# Mutating a minibinder against a GatB/YqeY domain-containing protein

The target was a GatB/YqeY domain-containing protein from Spirochaetales.

Target sequence: MATTKELFKERMSIRKTDPVRASVLGMLIDAVQKATRELNREETDADIAGAAKKMYDQTQATIAEYEKGGADTAQLKTELAILKEFVPETLSPEKTETEVKRIIEGLAEQDRVLKNIMPLVKAVPGMDMKVAKSIVEALLK

Starting binder: MSARVRELRAEIERALRSLPPSFRPPIRFRIRLIVHRVRNNDDPADEERAIAQLEEALRVVLRRRSS

Folding the sequences together gives this model.
Amino acid sequence: MATTKELFKERMSIRKTDPVRASVLGMLIDAVQKATRELNREETDADIAGAAKKMYDQTQATIAEYEKGGADTAQLKTELAILKEFVPETLSPEKTETEVKRIIEGLAEQDRVLKNIMPLVKAVPGMDMKVAKSIVEALLK
Amino acid sequence: MSARVRELRAEIERALRSLPPSFRPPIRFRIRLIVHRVRNNDDPADEERAIAQLEEALRVVLRRRSS
Repeated sequence: MATTKELFKERMSIRKTDPVRASVLGMLIDAVQKATRELNREETDADIAGAAKKMYDQTQATIAEYEKGGADTAQLKTELAILKEFVPETLSPEKTETEVKRIIEGLAEQDRVLKNIMPLVKAVPGMDMKVAKSIVEALLK
Repeated sequence: MSARVRELRAEIERALRSLPPSFRPPIRFRIRLIVHRVRNNDDPADEERAIAQLEEALRVVLRRRSS
């Protein structure tokens, strides 16, 4: 994963030729640096991936609202694709089920409830929480 | 950042107050990205583009409010 220093170099080199990408990178850098500064620690690859995931999810929500409002979403979809480069790849349904089963089986039987399971599932990189919740609910029946 | 950009942001924020809280973050995120471009570039074309984008965001919010 590129560091925010490397992302800053890319941003500066493309500022005039790809301003949309430059702006997305700038926002990503700012988000990571704010998060690490507030915690008074050095950045990690997880910080970049987490910020990108948050921005990616927000952009998807923006696209949904723009579609409801009849507005053009072409640039938003370009921004979404740029952010996706930094978001961990989503687990396949098969791998999602494997990880969910592993997590549940790692808990004592009395602890196998949504409140205990879902935070552990959310921690898995690339987890699709909608798919995962469906699997958890089916397994807990 | 121009007076027009500032006026549009305020107008969008006023319109957002009439919507359920769950609809506000996606629009606020869009506004932050648009403003970030203007703040970090000195190109007048970026400001014109930002004004157009903020006007579009306002239309989305107003249509949502009326549905």

All structures were modelled, and whether a mutation strengthened, weakened or maintained binding was computed rather than measured.

## Leu33 to Val

Leu33, in the binder's second helix, lay against target Ser23, Met27 and Glu79. The valine candidate was predicted to outperform the starting design by a wide margin and became the running best. Val33 kept only the Met27 contact. Perhaps the shorter side chain retained the useful hydrophobic contact without crowding the polar serine and glutamate.

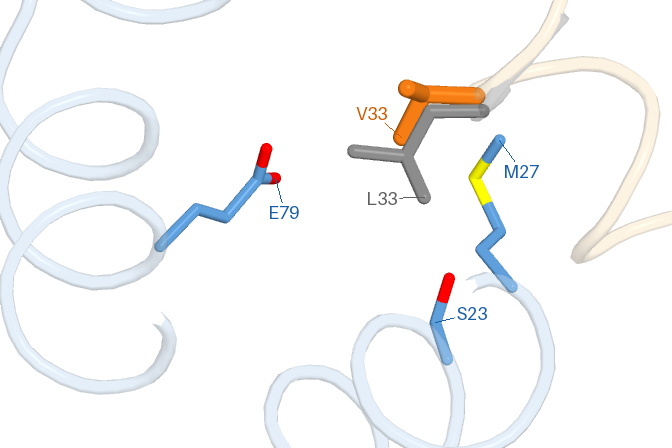
Leu33 to Val beside target Ser23, Met27 and Glu79, with the old side chain gray, the new one orange and target residues blue. Each close-up shows one of several predicted models, with close polar atoms joined by dashes; the text follows the consensus of the predictions, so the two can differ.

## Asn40 to Asp

Binder loop residue Asn40 hydrogen-bonded to target Arg11 and made a backbone hydrogen bond with target Arg15. Predicted binding was preserved with aspartate, and the running best stood. Asp40 only grazed the two arginines, while binder Arg39 gained a salt bridge to target Asp30. The lost bonds may have been minor or compensated.

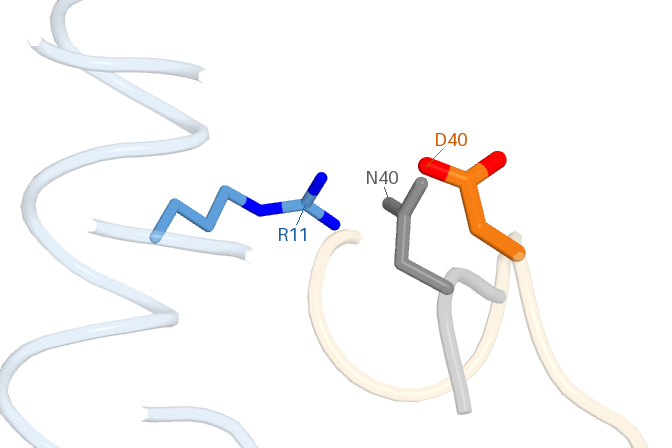
Asn40 to Asp beside target Arg11.

## Pro26 to Leu

Pro26, in the second helix, nestled against target Ala61, Thr62 and Glu65, with a backbone hydrogen bond to Thr62. The modelled interface with leucine was far worse than that of the running best. Leu26 touched only Ala61, and binder Phe29 and Arg30 each lost a contact. Compact proline probably let the helix sit closer.

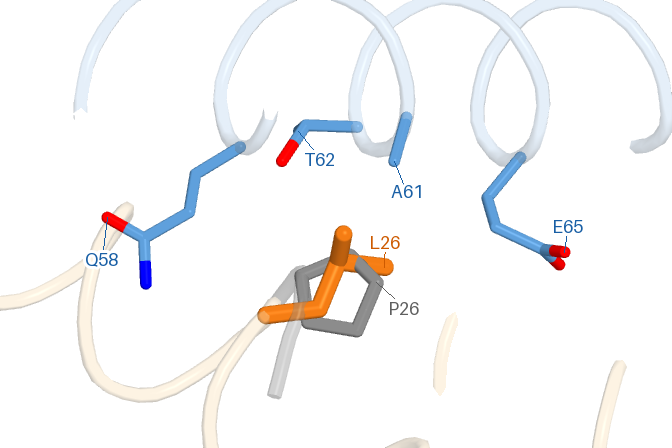
Pro26 to Leu near target Ala61, Thr62 and Glu65.

## Phe29 to Val

Phe29, one turn along, covered target Met55, Gln58 and Thr59. The computed verdict on valine was strongly detrimental. Val29 reached only Gln58, and binder Pro26 lost its packing with target Thr62. Valine seemed too small to cover the surface spanned by the ring.

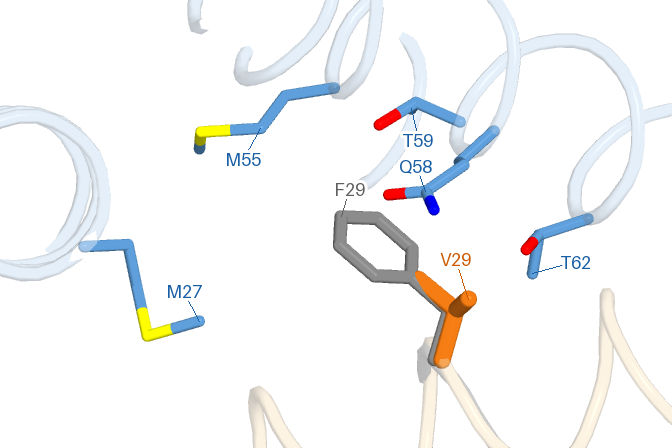
Phe29 to Val near target Met55, Gln58 and Thr59.

## Arg30 to Thr

Arg30, also in the second helix, stretched along target Thr62, Tyr66 and Leu76 and formed a salt bridge with Glu79. The threonine candidate was predicted to underperform the running best badly. Thr30 touched and hydrogen-bonded to Thr62 alone. That bond apparently could not replace a long side chain offering both packing and charge.

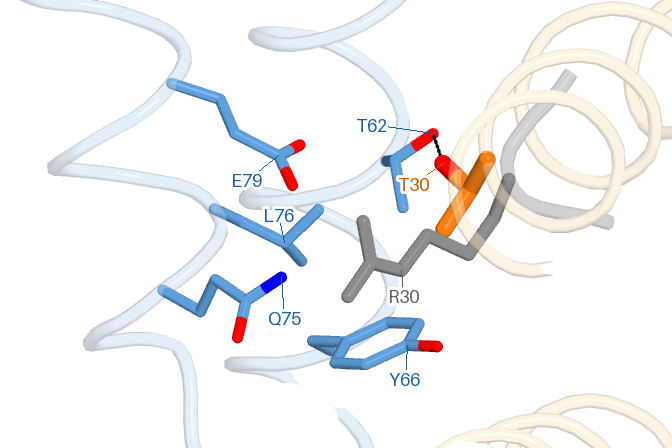
Arg30 to Thr near target Thr62, Tyr66, Leu76 and Glu79.

## Arg63 to Lys

Arg63, in the binder's third helix, rested against target Gly69 and hydrogen-bonded to its backbone. With lysine, binding was expected to hold steady, so arginine stayed. Lys63 reproduced both interactions, suggesting that either long, basic side chain could serve this target loop.

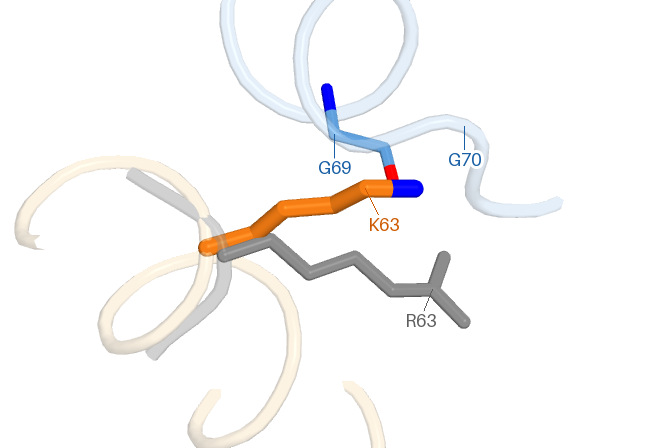
Arg63 to Lys beside target Gly69 and Gly70.

## Phe23 to Lys

Phe23, early in the second helix, only brushed target Glu65. The predicted interface with lysine was worse than that of the running best. Lys23 found no lasting partner, and binder Pro26, Phe29 and Arg30 lost contacts with target Thr62, Thr59 and Tyr66, respectively. The ring may have helped position the helix, since its own slight contact explained little.

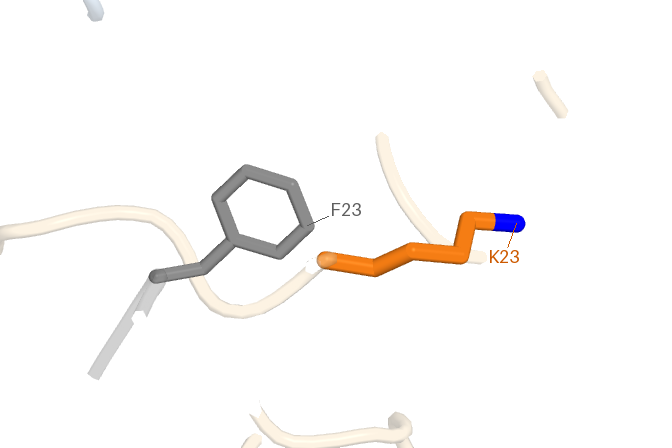
Phe23 to Lys, with the old binder overlaid on the new pose and no target residue close enough to draw.

## Val60 to Ala

Val60, in the third helix, sat against target Tyr66. Alanine was computed to be highly detrimental. Ala60 still touched the tyrosine, but binder Glu56 no longer did, and binder Arg63 lost its hydrogen bond to target Gly69. Valine's extra bulk probably set a spacing that suited its neighbours.

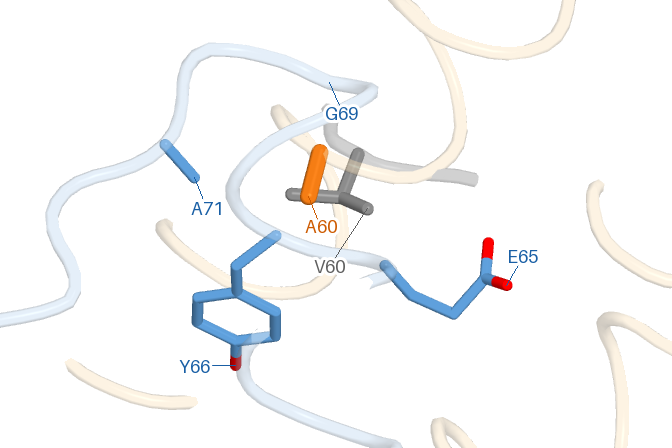
Val60 to Ala near target Glu65, Tyr66, Gly69 and Ala71.

## Arg37 to Glu

Arg37, late in the second helix, contacted target Pro19 and Ser23. The glutamate candidate was predicted to outperform the running best and replaced it, carrying Val33 and Glu37 forward.

Glu37 kept the Ser23 contact and formed salt bridges with target Arg11 and Arg15. Binder Asp43 also paired with target Lys16, although binder Asn40 lost its hydrogen bonds. Reversing the charge likely helped because this part of the target was rich in basic residues.

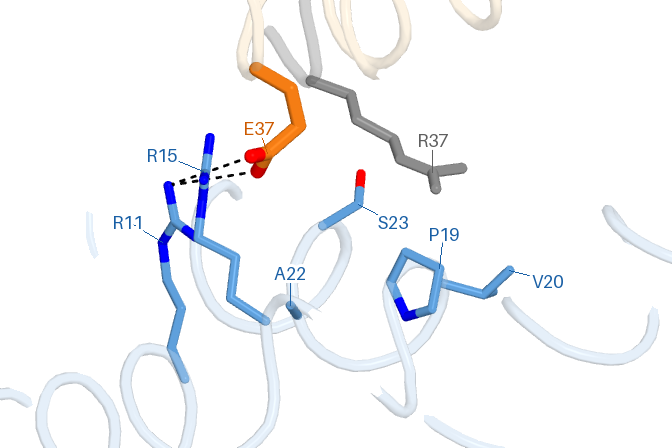
Arg37 to Glu near target Arg11, Arg15, Pro19 and Ser23.

## Phe29 to Leu

In the updated binder, Phe29 still spanned target Met55, Gln58 and Thr59. Leucine severely impaired predicted binding. Like valine, Leu29 retained only Gln58, and binder Glu37 lost its salt bridge to target Arg11. A longer aliphatic side chain apparently still lacked the ring's reach.

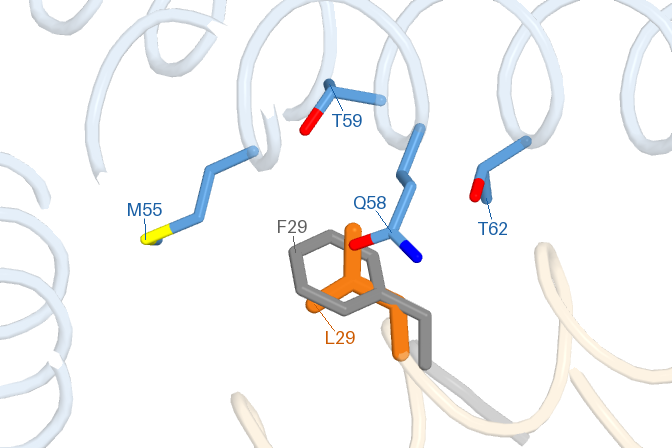
Phe29 to Leu near target Met55, Gln58 and Thr59.

## Gln53 to Asn

Gln53, in the third helix, hydrogen-bonded to target Gln75. The modelled interface with asparagine was about equal to that of the running best, which was retained. The shorter Asn53 merely skimmed target Tyr66 and Gln75, so the hydrogen bond seemed dispensable.

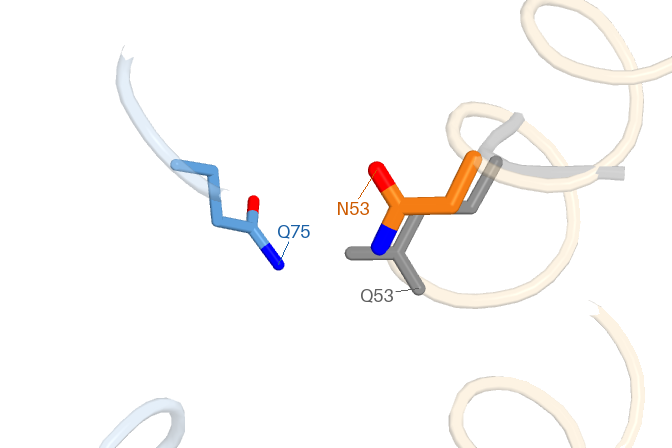
Gln53 to Asn beside target Gln75.

## Phe29 to Ile

This candidate put isoleucine where the binder's ring met target Met55, Gln58 and Thr59. The computed effect was strongly detrimental. Ile29 touched only Gln58, with no contacts changing elsewhere. That pointed more directly to lost coverage of Met55 and Thr59 as the cost shared by the aliphatic replacements.

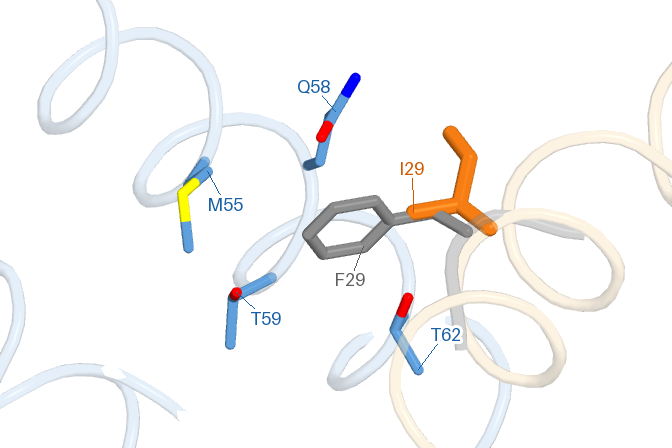
Phe29 to Ile near target Met55, Gln58 and Thr59.

## Glu11 to Arg

Glu11, in the binder's first helix, had no persistent contact with the target. The arginine candidate was predicted to match the running best and was not kept. Arg11 of the binder found no partner either, so the charge reversal was probably too remote to matter.

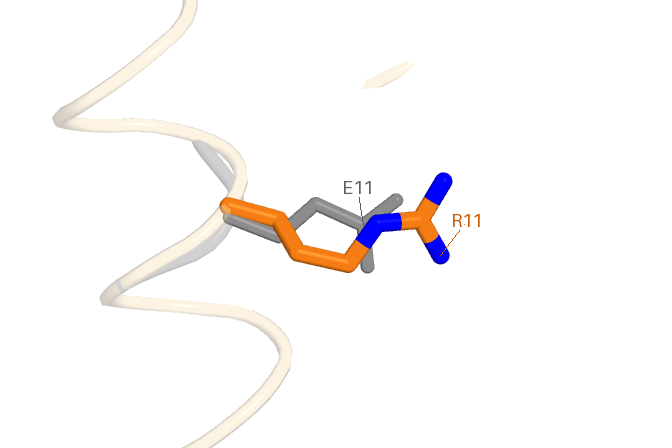
Binder Glu11 to Arg, with no target residue close enough to draw.

## Arg39 to Lys

Arg39, at the end of the second helix, made only glancing contact with target Asp30. Expected binding was preserved with lysine, leaving the running best unchanged. Lys39 had no stable target contact, suggesting that the arginine had contributed little.

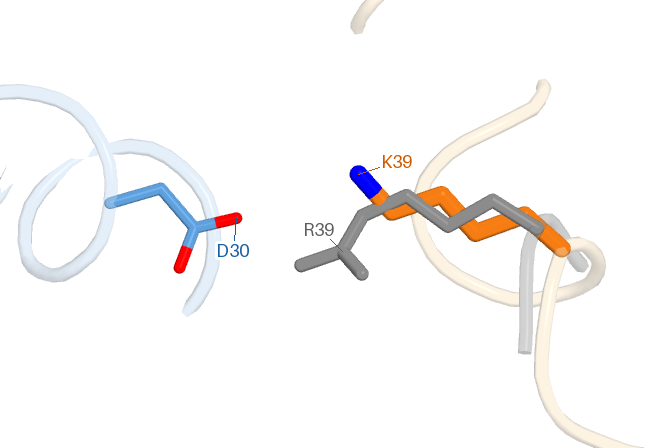
Arg39 to Lys near target Asp30.

## Arg30 to Ile

Isoleucine replaced the binder arginine that lay along target Thr62, Tyr66 and Leu76 and paired with Glu79. The predicted interface was much worse than that of the running best. Ile30 kept Thr62 and Leu76 but, like threonine, lost Tyr66 and the salt bridge. Both mutations removed length and charge together, so either loss could have been responsible.

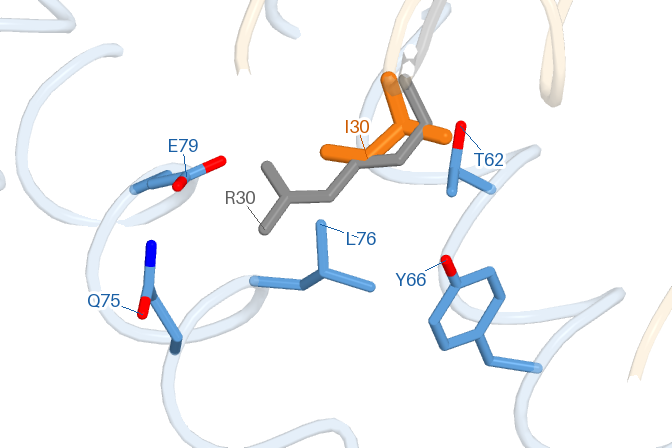
Arg30 to Ile near target Thr62, Tyr66, Leu76 and Glu79.

## Gln53 to Lys

Binder Gln53, hydrogen-bonded to target Gln75, was next exchanged for lysine. The computed verdict was detrimental. Lys53 kept that bond, but binder Val33 lost target Met27, and salt bridges to target Arg11 and Lys16 disappeared. Binder Glu37 also came near the like-charged target Glu79. Since asparagine was tolerated, lysine's length or charge may have shifted the pose.

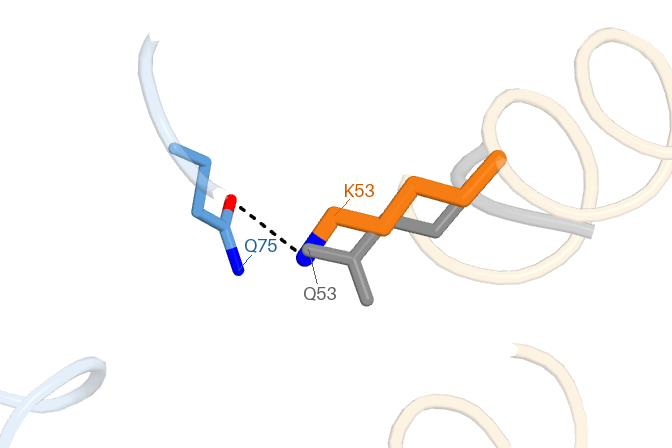
Gln53 to Lys beside target Gln75.

## Phe29 to Trp

Tryptophan took the place of the binder phenylalanine covering target Met55, Gln58 and Thr59. This candidate was predicted to perform on a par with the running best, and phenylalanine stayed. Trp29 retained Met55 and Gln58, reached target Met27 and hydrogen-bonded to Thr59. A broad aromatic ring seemed to be what the site needed, with further contacts bringing no evident gain.

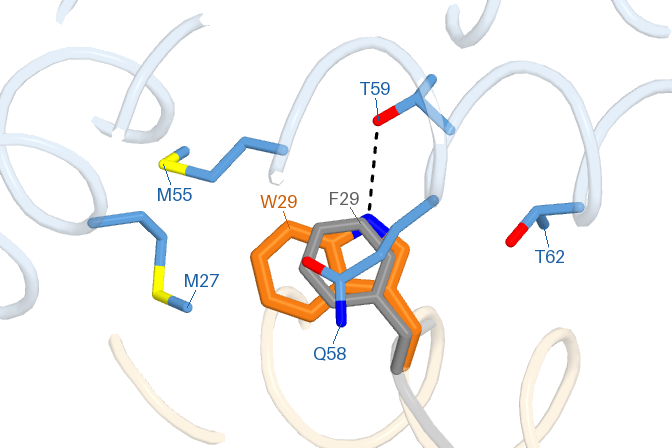
Phe29 to Trp near target Met27, Met55, Gln58 and Thr59.

## Asp46 to Glu

Asp46, in the third helix, formed a salt bridge with target Arg15. Modelled binding was preserved with glutamate, and the mutation was not adopted. Glu46 made the same bridge, probably because the flexible arginine could accommodate either length.

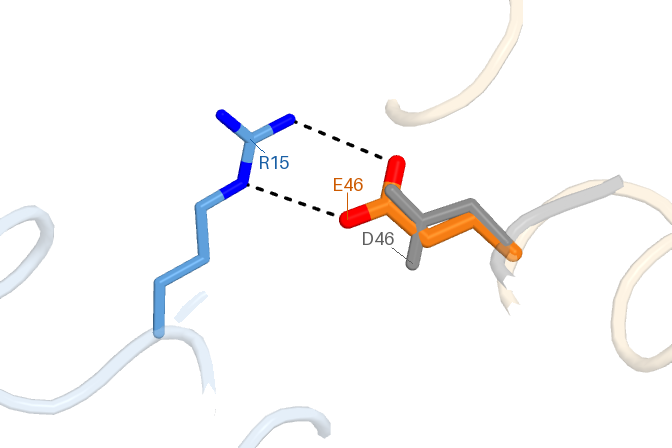
Asp46 to Glu beside target Arg15.

## Val60 to Phe

Binder Val60, resting against target Tyr66, was enlarged to phenylalanine. The predicted interface was worse than that of the running best. Phe60 touched target Glu65, Tyr66, Gly69 and Ala71, but binder Arg30 lost Tyr66, Val33 lost Met27 and Arg63 lost its hydrogen bond to Gly69. Together with the alanine result, this suggested that a medium-sized side chain best preserved the neighbouring contacts.

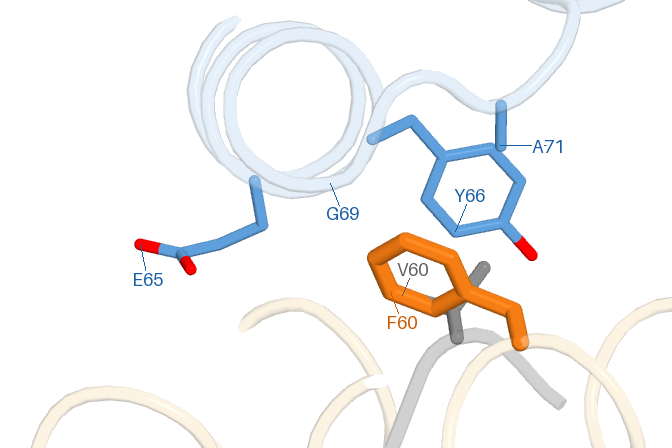
Val60 to Phe near target Glu65, Tyr66, Gly69 and Ala71.

## The final design

The best design overall combined Leu33 to Val with Arg37 to Glu. It was predicted to bind far better than the starting binder, and its interface was modelled with confidence.

Final binder: MSARVRELRAEIERALRSLPPSFRPPIRFRIRVIVHEVRNNDDPADEERAIAQLEEALRVVLRRRSS

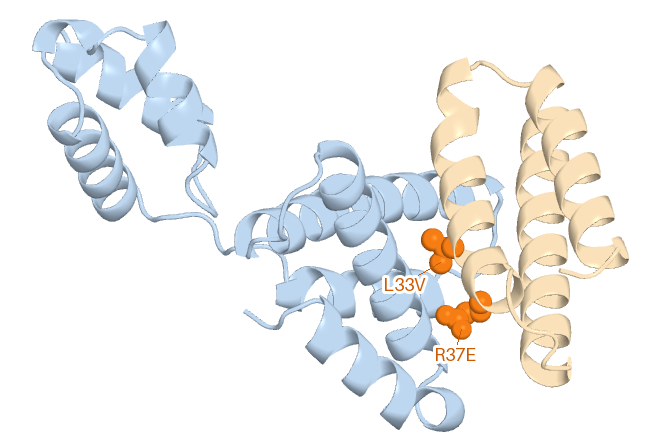
The final complex, with the target pale blue, the binder pale orange and the mutated side chains shown as orange spheres.

## What the predictions favored

The binder's second helix carried much of the interface. The predictions favored compact proline at 26 against target Ala61, Thr62 and Glu65, and an aromatic ring at 29 across target Met55, Gln58 and Thr59. They favored long, positive arginine at 30, reaching target Tyr66 and Glu79, and valine over leucine at 33 against target Met27. At 37 they preferred glutamate, facing target Arg11 and Arg15 in a basic patch also engaged by binder Asp43 and Asp46.

On the third helix, valine at 60 suited target Tyr66. Position 63 accepted arginine or lysine, 46 either acid, and 53 glutamine or asparagine. The mutations tried at binder positions 11, 39 and 40 made little difference.

The predictions argued against leucine at 26, aliphatic side chains at 29, short uncharged ones at 30, lysine at 23 or 53, and alanine or phenylalanine at 60. Extra contacts at one position were no guarantee of a better design, especially when its neighbours lost theirs.